Reshaping a minibinder against a CsoR family regulator

The target is a CsoR family transcriptional regulator from the Terrabacteria group, or possibly one domain of it: MAESKRYRNEARDEREIKMLKNRLHRMIGQMQGIEKMIDEGRYCGDIILQIGALESALQSFGYMLLNEHLHCCVVNDIHTGKTETMDEVMELIKKLK

The starting design is a 90-residue minibinder: GPKVNYTPEQMEHYKRKFREIADALFELARAQPTAGTEVGRRIERAMRRIRRLLRRLERITDASDEFKDVAVELVTVMRQLLDAMVEASQ

Computed backbone of the complex, before any changes:
Amino acid sequence: MAESKRYRNEARDEREIKMLKNRLHRMIGQMQGIEKMIDEGRYCGDIILQIGALESALQSFGYMLLNEHLHCCVVNDIHTGKTETMDEVMELIKKLK
Amino acid sequence: GPKVNYTPEQMEHYKRKFREIADALFELARAQPTAGTEVGRRIERAMRRIRRLLRRLERITDASDEFKDVAVELVTVMRQLLDAMVEASQ
Repeated sequence: MAESKRYRNEARDEREIKMLKNRLHRMIGQMQGIEKMIDEGRYCGDIILQIGALESALQSFGYMLLNEHLHCCVVNDIHTGKTETMDEVMELIKKLK
Repeated sequence: GPKVNYTPEQMEHYKRKFREIADALFELARAQPTAGTEVGRRIERAMRRIRRLLRRLERITDASDEFKDVAVELVTVMRQLLDAMVEASQ
């Protein structure tokens, strides 16, 4: 089946997009750094520490996106009596574990 | 726009979901190695506030406006918890 794409109800401004992309760019750089450490034959313990730093960056990014989702989608559902967003929030949190 | 009144079923659905979401967020928050830190204390305070608001929400049976107000405050404090978790993971 083709993947169903969903979009935000409120568009981000260019500053917000740039801030998010800058965080992603740093994480891409961290992955490239790990690749270089493998090429250099660096000690696996050093590589694992870098993996830990990357995990923290991804986790932080996930919490930021969940924060946005609670603000713009869950509050709206509360005001309108809908429950669909609340059902989905649990699935999203499971993805961040 | 039209006034929205919650049915008893909608209220019970929201109560259950807020409880489940809070428990899941608390599990994520407790996995943070923040014992003894200022951000760890912020996390603990936010969790205590969420627990108090959940107890208040669970006692509301007939007041749809009050229910909505407490539910929105719950989301506000859950966002504060997430903000602290972002800081803790940096």

The site is mostly helical. The binder's first helix lies against the target's Met86, Val89, Met90 and Ile93, a hydrophobic patch flanked by Asp87 and Lys97. Its third helix follows the target from Ile78 past Asn67 and Tyr63 to Ser60. All structures and binding effects here are computed, not measured. In each trial a script makes a few swaps in the current lead, the best design so far.

Trial 1 applies R79L/D83W to the starting design. The binder's Arg79 hydrogen bonds to target Asn67 and His71, and its Asp83 also bonds to Asn67. The result is predicted to bind far worse. Both new residues give up those bonds, and Trp83 hardly reaches the target. A bulky ring may be a poor match for this polar spot.

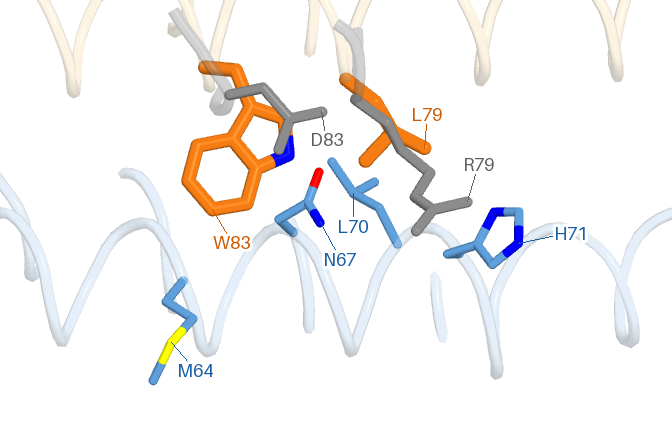
R79L/D83W beside target Met64, Asn67, Leu70 and His71, with old side chains in gray, new ones in orange and target residues in blue. Dashes in these pictures mark polar contacts in a single prediction; a bond that most other predictions lack is treated as absent in the text.

Trial 2 makes Y14S/F18V/L28F/Q32L. Binder Tyr14 hydrogen bonds to the target backbone at Asp77 and Lys82, while Phe18, Leu28 and Gln32 meet target Met86, Ile93 and Tyr63, respectively. The modelled interaction gets much weaker. Although Phe28 reaches more of the target, Ser14 retains only Met86. Losing the tyrosine's ring and bonds is one plausible cause.

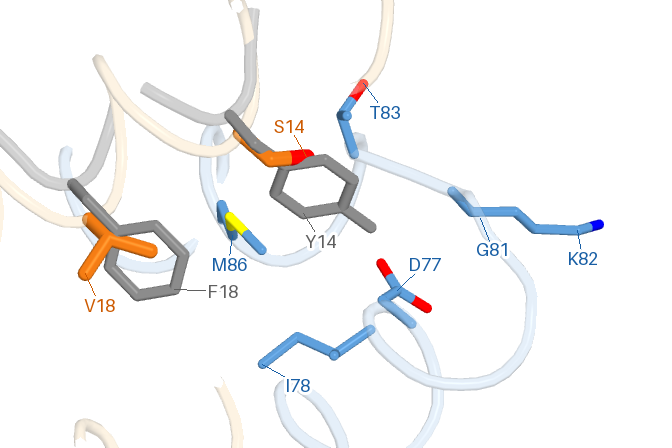
Y14S/F18V with target Asp77, Ile78, Lys82, Thr83 and Met86.

Trial 3 is Q32L/Q90D. Binder Gln32 hydrogen bonds to target Tyr63, and the terminal Gln90 only brushes target Arg23 and Ser60. The pair is predicted to strengthen binding, making this the current lead. Leu32 makes little contact, but Asp90 forms a salt bridge with Arg23 and a hydrogen bond to Ser60, which may outweigh the lost bond.

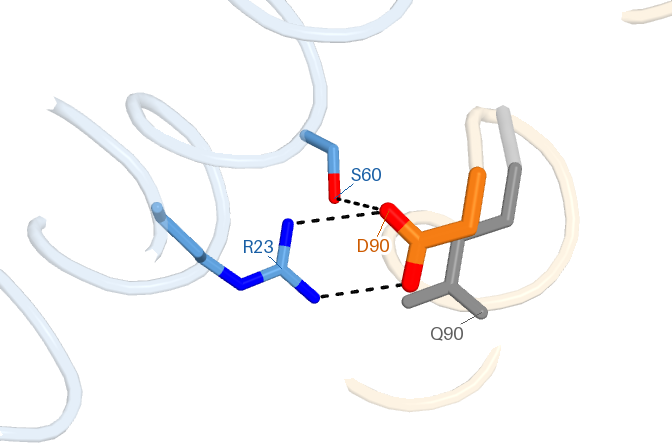
Q90D beside target Arg23 and Ser60.

Trial 4 tries A71V/D90Q, changing an alanine that rests on target Ile78 and the aspartate paired with target Arg23. This design is expected to be a weaker binder. Val71 finds no new partner, and Gln90 loses the salt bridge. Either the missing charge or valine's branched shape, often awkward in a helix, could be responsible.

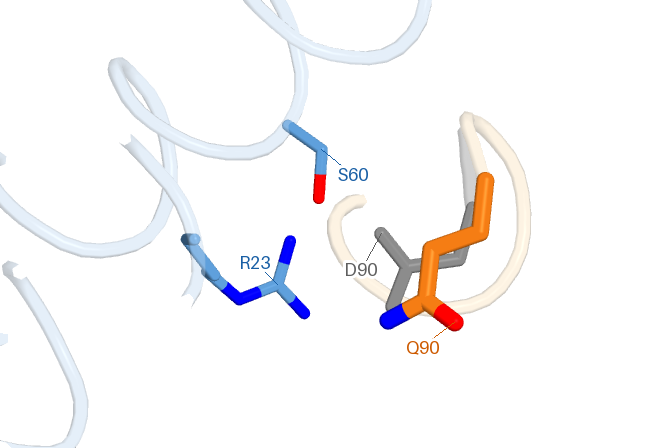
D90Q with target Arg23 and Ser60.

In trial 5, Q10L/R79Y replaces a glutamine bonded to the backbone of target Gly81 and the arginine bonded to target Asn67 and His71. Predicted binding is about the same, so the current lead stays. Both new side chains lie against those partners without hydrogen bonding to them. Added packing nearby, including binder Val72 on target Ile78, may compensate.

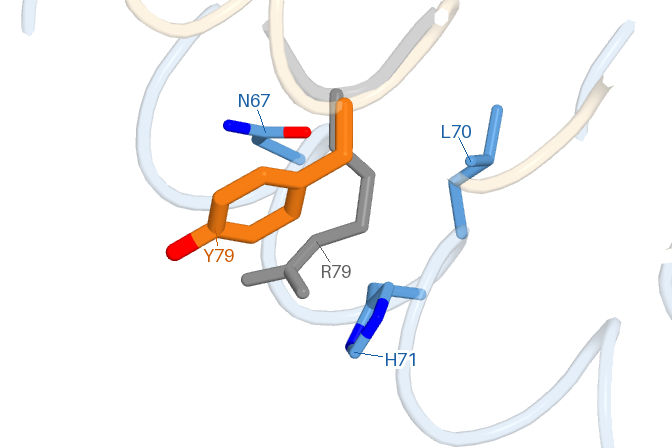
R79Y near target Asn67, Leu70 and His71.

Trial 6 makes K17F/D90Y. Binder Lys17 lies against target Met86 and Asp87, and Asp90 engages target Arg23 and Ser60. The swaps are predicted to weaken binding greatly. Phe17 reaches into the hydrophobic patch, while binder Ile21 loses target Met86 and Val89, suggesting that the ring displaces a neighbor. Tyr90 also forfeits the salt bridge.

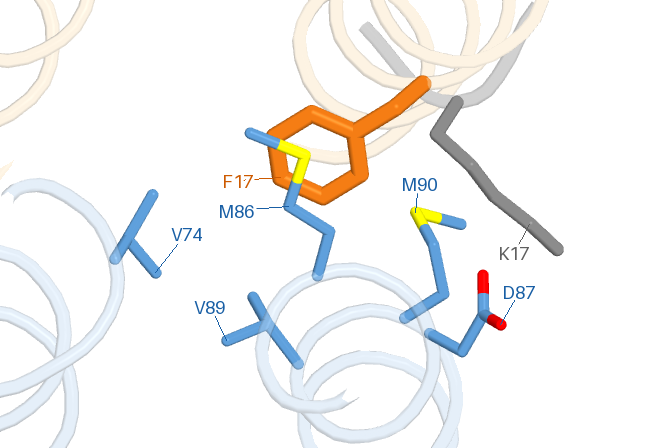
K17F among target Val74, Met86, Asp87, Val89 and Met90.

Trial 7 combines E20D/L28F/L82F/D90G. On the target, Glu20 grazes Met90, Leu28 meets Lys97, Leu82 nestles among Tyr63, Leu66 and Asn67, and Asp90 pairs with Arg23. The modelled interaction gets far weaker. Phe82 adds target Leu70, but Gly90 has no lasting contact, and binder Ala24 and Leu25 leave target Ile93. The larger rings may push the first helix out of place.

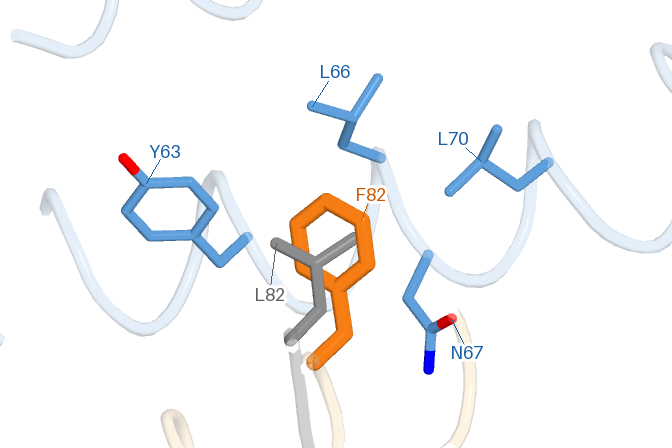
L82F against target Tyr63, Leu66, Asn67 and Leu70.

Trial 8 is K17R/A24I/L32S/L82Y. Binder Lys17 and Ala24 touch the hydrophobic patch, Leu32 skims target Gln59, and Leu82 sits against target Tyr63, Leu66 and Asn67. The variant is expected to be a much weaker binder. No reliable bound arrangement emerges, so there are no new contacts to interpret. Crowding at position 24 or 82 is only a guess.

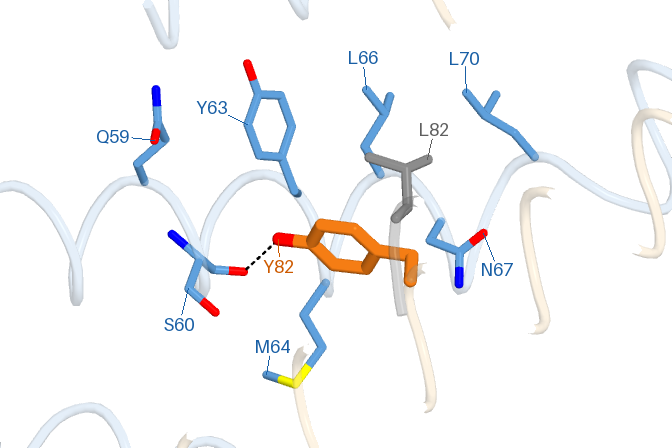
L82Y with surrounding target residues, including Tyr63, Leu66, Asn67 and Leu70.

Trial 9 pairs I21M/R79S. Binder Ile21 spans the hydrophobic patch, while Arg79 contacts target Asn67, Leu70 and His71. The modelled interaction is essentially unchanged, and neither swap is kept. Met21 holds most of the patch, and Ser79 keeps just a hydrogen bond to Asn67. The arginine's wider network therefore seems dispensable.

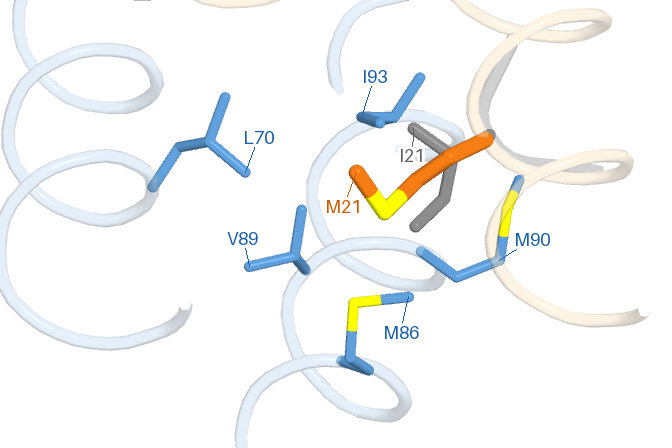
I21M with target Leu70, Met86, Val89, Met90 and Ile93.

Trial 10 makes F18V/R79Y, replacing the phenylalanine on target Met86 and the arginine at target Asn67 and His71. This version is predicted to bind far worse. Val18 still touches Met86, but binder Tyr6, Gln10 and Tyr14 lose bonds to the target backbone at Ile78, Gly81 and Asp77. Since R79Y is tolerated in trial 5, suspicion falls on F18V, which may remove support for this corner.

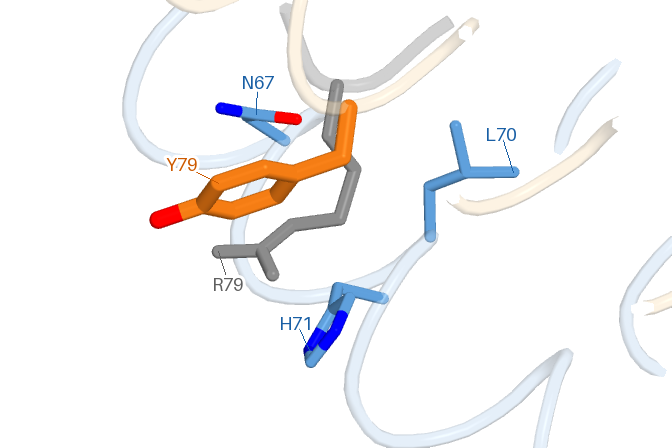
R79Y alongside target Asn67, Leu70 and His71.

Trial 11 tests V75F/L82Y. The binder's Val75 touches the target's Leu70 and Val75, and binder Leu82 meets target Tyr63, Leu66 and Asn67. These swaps are predicted to weaken binding sharply. The binder cannot be placed with confidence, so contacts offer no explanation, though this face of the third helix may lack room for aromatic rings.

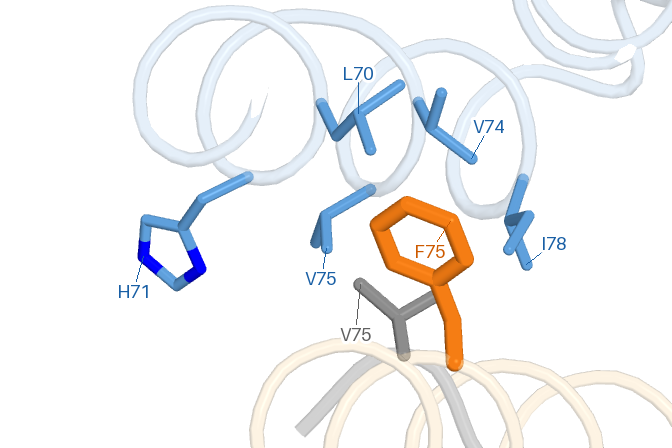
V75F amid target Leu70, His71, Val74, Val75 and Ile78.

In trial 12, L25K/S89F changes a leucine on target Ile93 and a serine on target Ser60. The modelled interaction gets much weaker, again without a trustworthy complex. Putting a charge against a hydrophobic surface could be costly, as could forcing a ring into a serine's space.

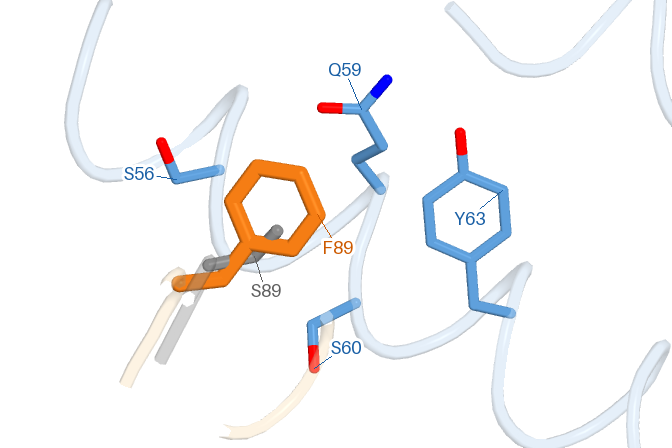
S89F near target Ser56, Gln59, Ser60 and Tyr63.

Trial 13 makes H13Y/L82M/S89V/D90W. Binder His13 contacts target Thr83 and Asp87, while Leu82, Ser89 and Asp90 sit at target Tyr63, Ser60 and Arg23, respectively. The result is expected to be a far weaker binder. Met82 keeps the leucine's partners, and Val89 and Trp90 touch more of the target, but the salt bridge to Arg23 disappears. The extra contacts may come with a poorer fit, though no single swap can be blamed.

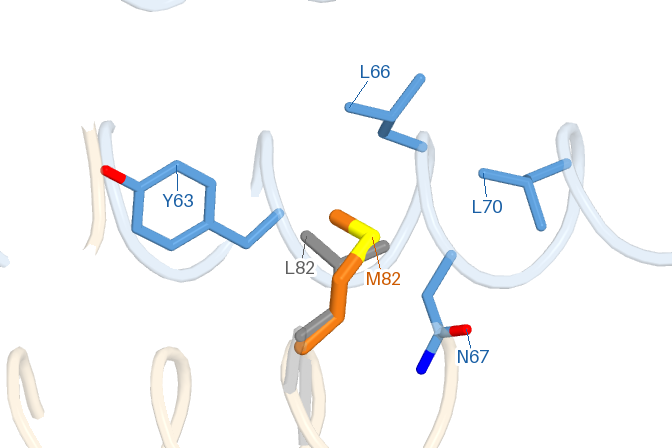
L82M beside target Tyr63, Leu66, Asn67 and Leu70.

Trial 14 is H13E/S89T. Binder His13 rests on target Thr83 and bonds to Asp87, and binder Ser89 touches target Ser60. The design is predicted to bind better and becomes the current lead. Glu13 hydrogen bonds to Thr83, while Thr89 bonds to the Ser60 backbone and reaches target Ser56 and Gln59. Threonine adds a methyl group while keeping a hydroxyl, which may suit this polar surface, but either swap could supply the gain.

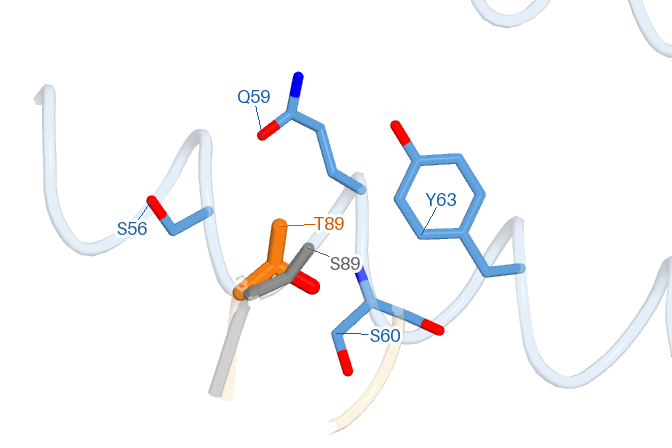
S89T with target Ser56, Gln59, Ser60 and Tyr63.

Trial 15 tries A71M/D90Q, at the alanine against target Ile78 and the aspartate paired with target Arg23. Predicted binding holds about level, and the current lead is retained. Met71 stays on Ile78, and Gln90 loses the salt bridge. That bridge appears optional in this setting, unless methionine offsets its loss.

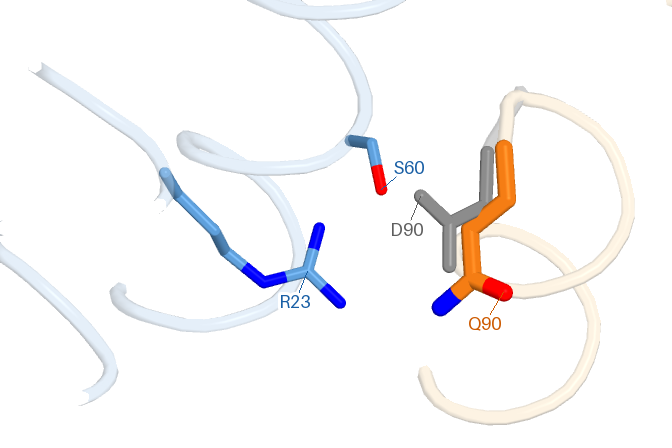
D90Q next to target Arg23 and Ser60.

Trial 16 combines V72L/E73Q/R79S/D90S. Binder Val72 touches target Ile78, Glu73 has no regular partner, Arg79 bonds to target Asn67 and His71, and Asp90 pairs with target Arg23. The modelled interaction gets stronger, and all four swaps enter the current lead. Leu72 now reaches target Val75 too, Ser79 and Ser90 bond to target Asn67 and Ser60, and Gln73 stays unengaged. Binder Phe18 and Val75 both gain target Val74, so closer hydrophobic packing may explain the result.

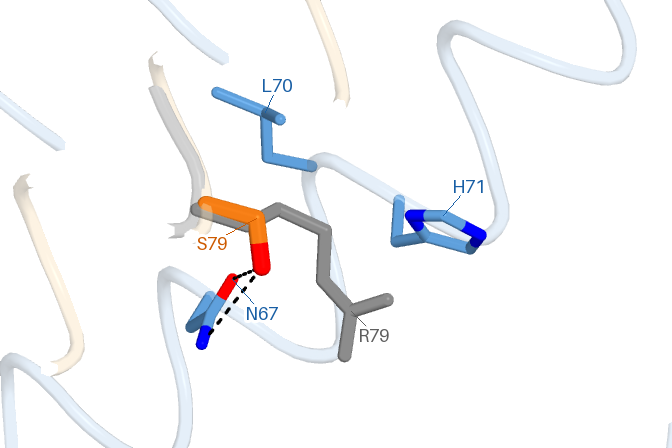
R79S by target Asn67, Leu70 and His71.

Trial 17 makes E13R/L72V/S79R/T89S. Binder Glu13, Ser79 and Thr89 hydrogen bond to target Thr83, Asn67 and Ser60, and Leu72 covers target Val75 and Ile78. The set is predicted to weaken binding. Arg79 recovers its network, but the bonds from positions 13 and 89 vanish, along with some packing on target Val74 and Val75. Those losses seem to outweigh anything the arginine restores.

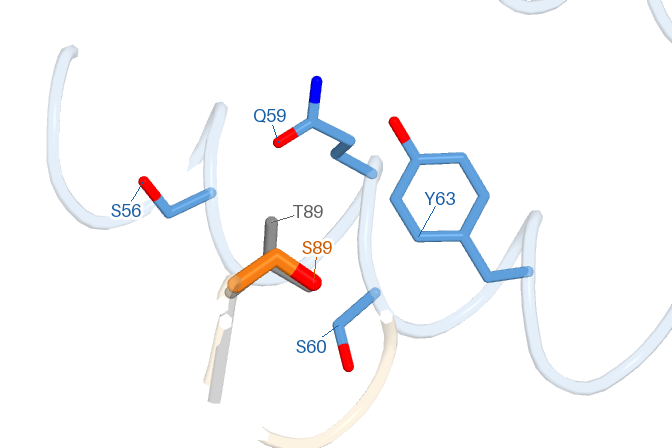
T89S beside target Ser56, Gln59, Ser60 and Tyr63.

In trial 18, L25G/M85V replaces a leucine on target Ile93 and a methionine on target Tyr63. The variant is predicted to bind much worse. Val85 still meets Tyr63, but Gly25 and binder Leu28 both lose Ile93. Glycine removes a hydrophobic side chain and tends to loosen helices, making it the likelier culprit, although it is not tested alone.

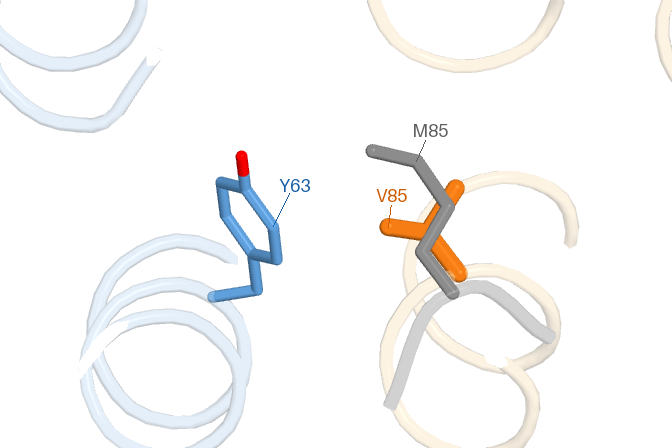
M85V against target Tyr63.

The best design overall comes from trial 16 and carries H13E/Q32L/V72L/E73Q/R79S/S89T/Q90S relative to the start. It is predicted to bind far better than the starting design, with a confidently modelled interface.

Its sequence is: GPKVNYTPEQMEEYKRKFREIADALFELARALPTAGTEVGRRIERAMRRIRRLLRRLERITDASDEFKDVALQLVTVMSQLLDAMVEATS

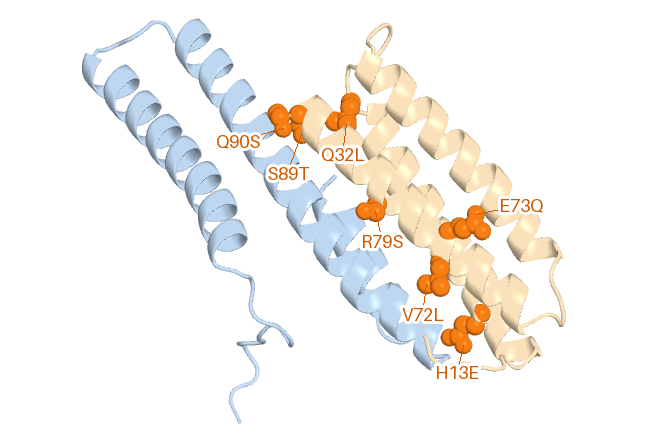
The whole final complex, with the target in pale blue, the binder in pale orange and side chains that differ from the start as orange spheres.

The predictions favor a binder with well-fitted hydrophobic side chains on both contacting helices. On the first, Phe18, Ile21, Ala24, Leu25 and Leu28 cover the target from Met86 to Leu96, and methionine appears acceptable at 21. Binder Tyr14 ties into the target backbone, while Lys17 and Glu27 pair with target Asp87 and Lys97. On the third helix, aliphatic Leu72, Val75 and Leu82 follow the target from Ile78 to Tyr63, where binder Met85 and Val86 also rest.

At polar spots, the favored design uses modest hydrogen-bonding side chains: Glu13 for target Thr83, Ser79 and Asp83 for target Asn67, and Thr89 and Ser90 for target Ser60. The predictions disfavor designs that put aromatic rings at binder positions 17, 28, 75, 82, 83, 89 or 90, shrink Tyr14 or Phe18, or trade Leu25 for lysine or glycine. Because the swaps always come in groups, these preferences are inferences, but together they suggest that fit matters more to this target than touching as many residues as possible.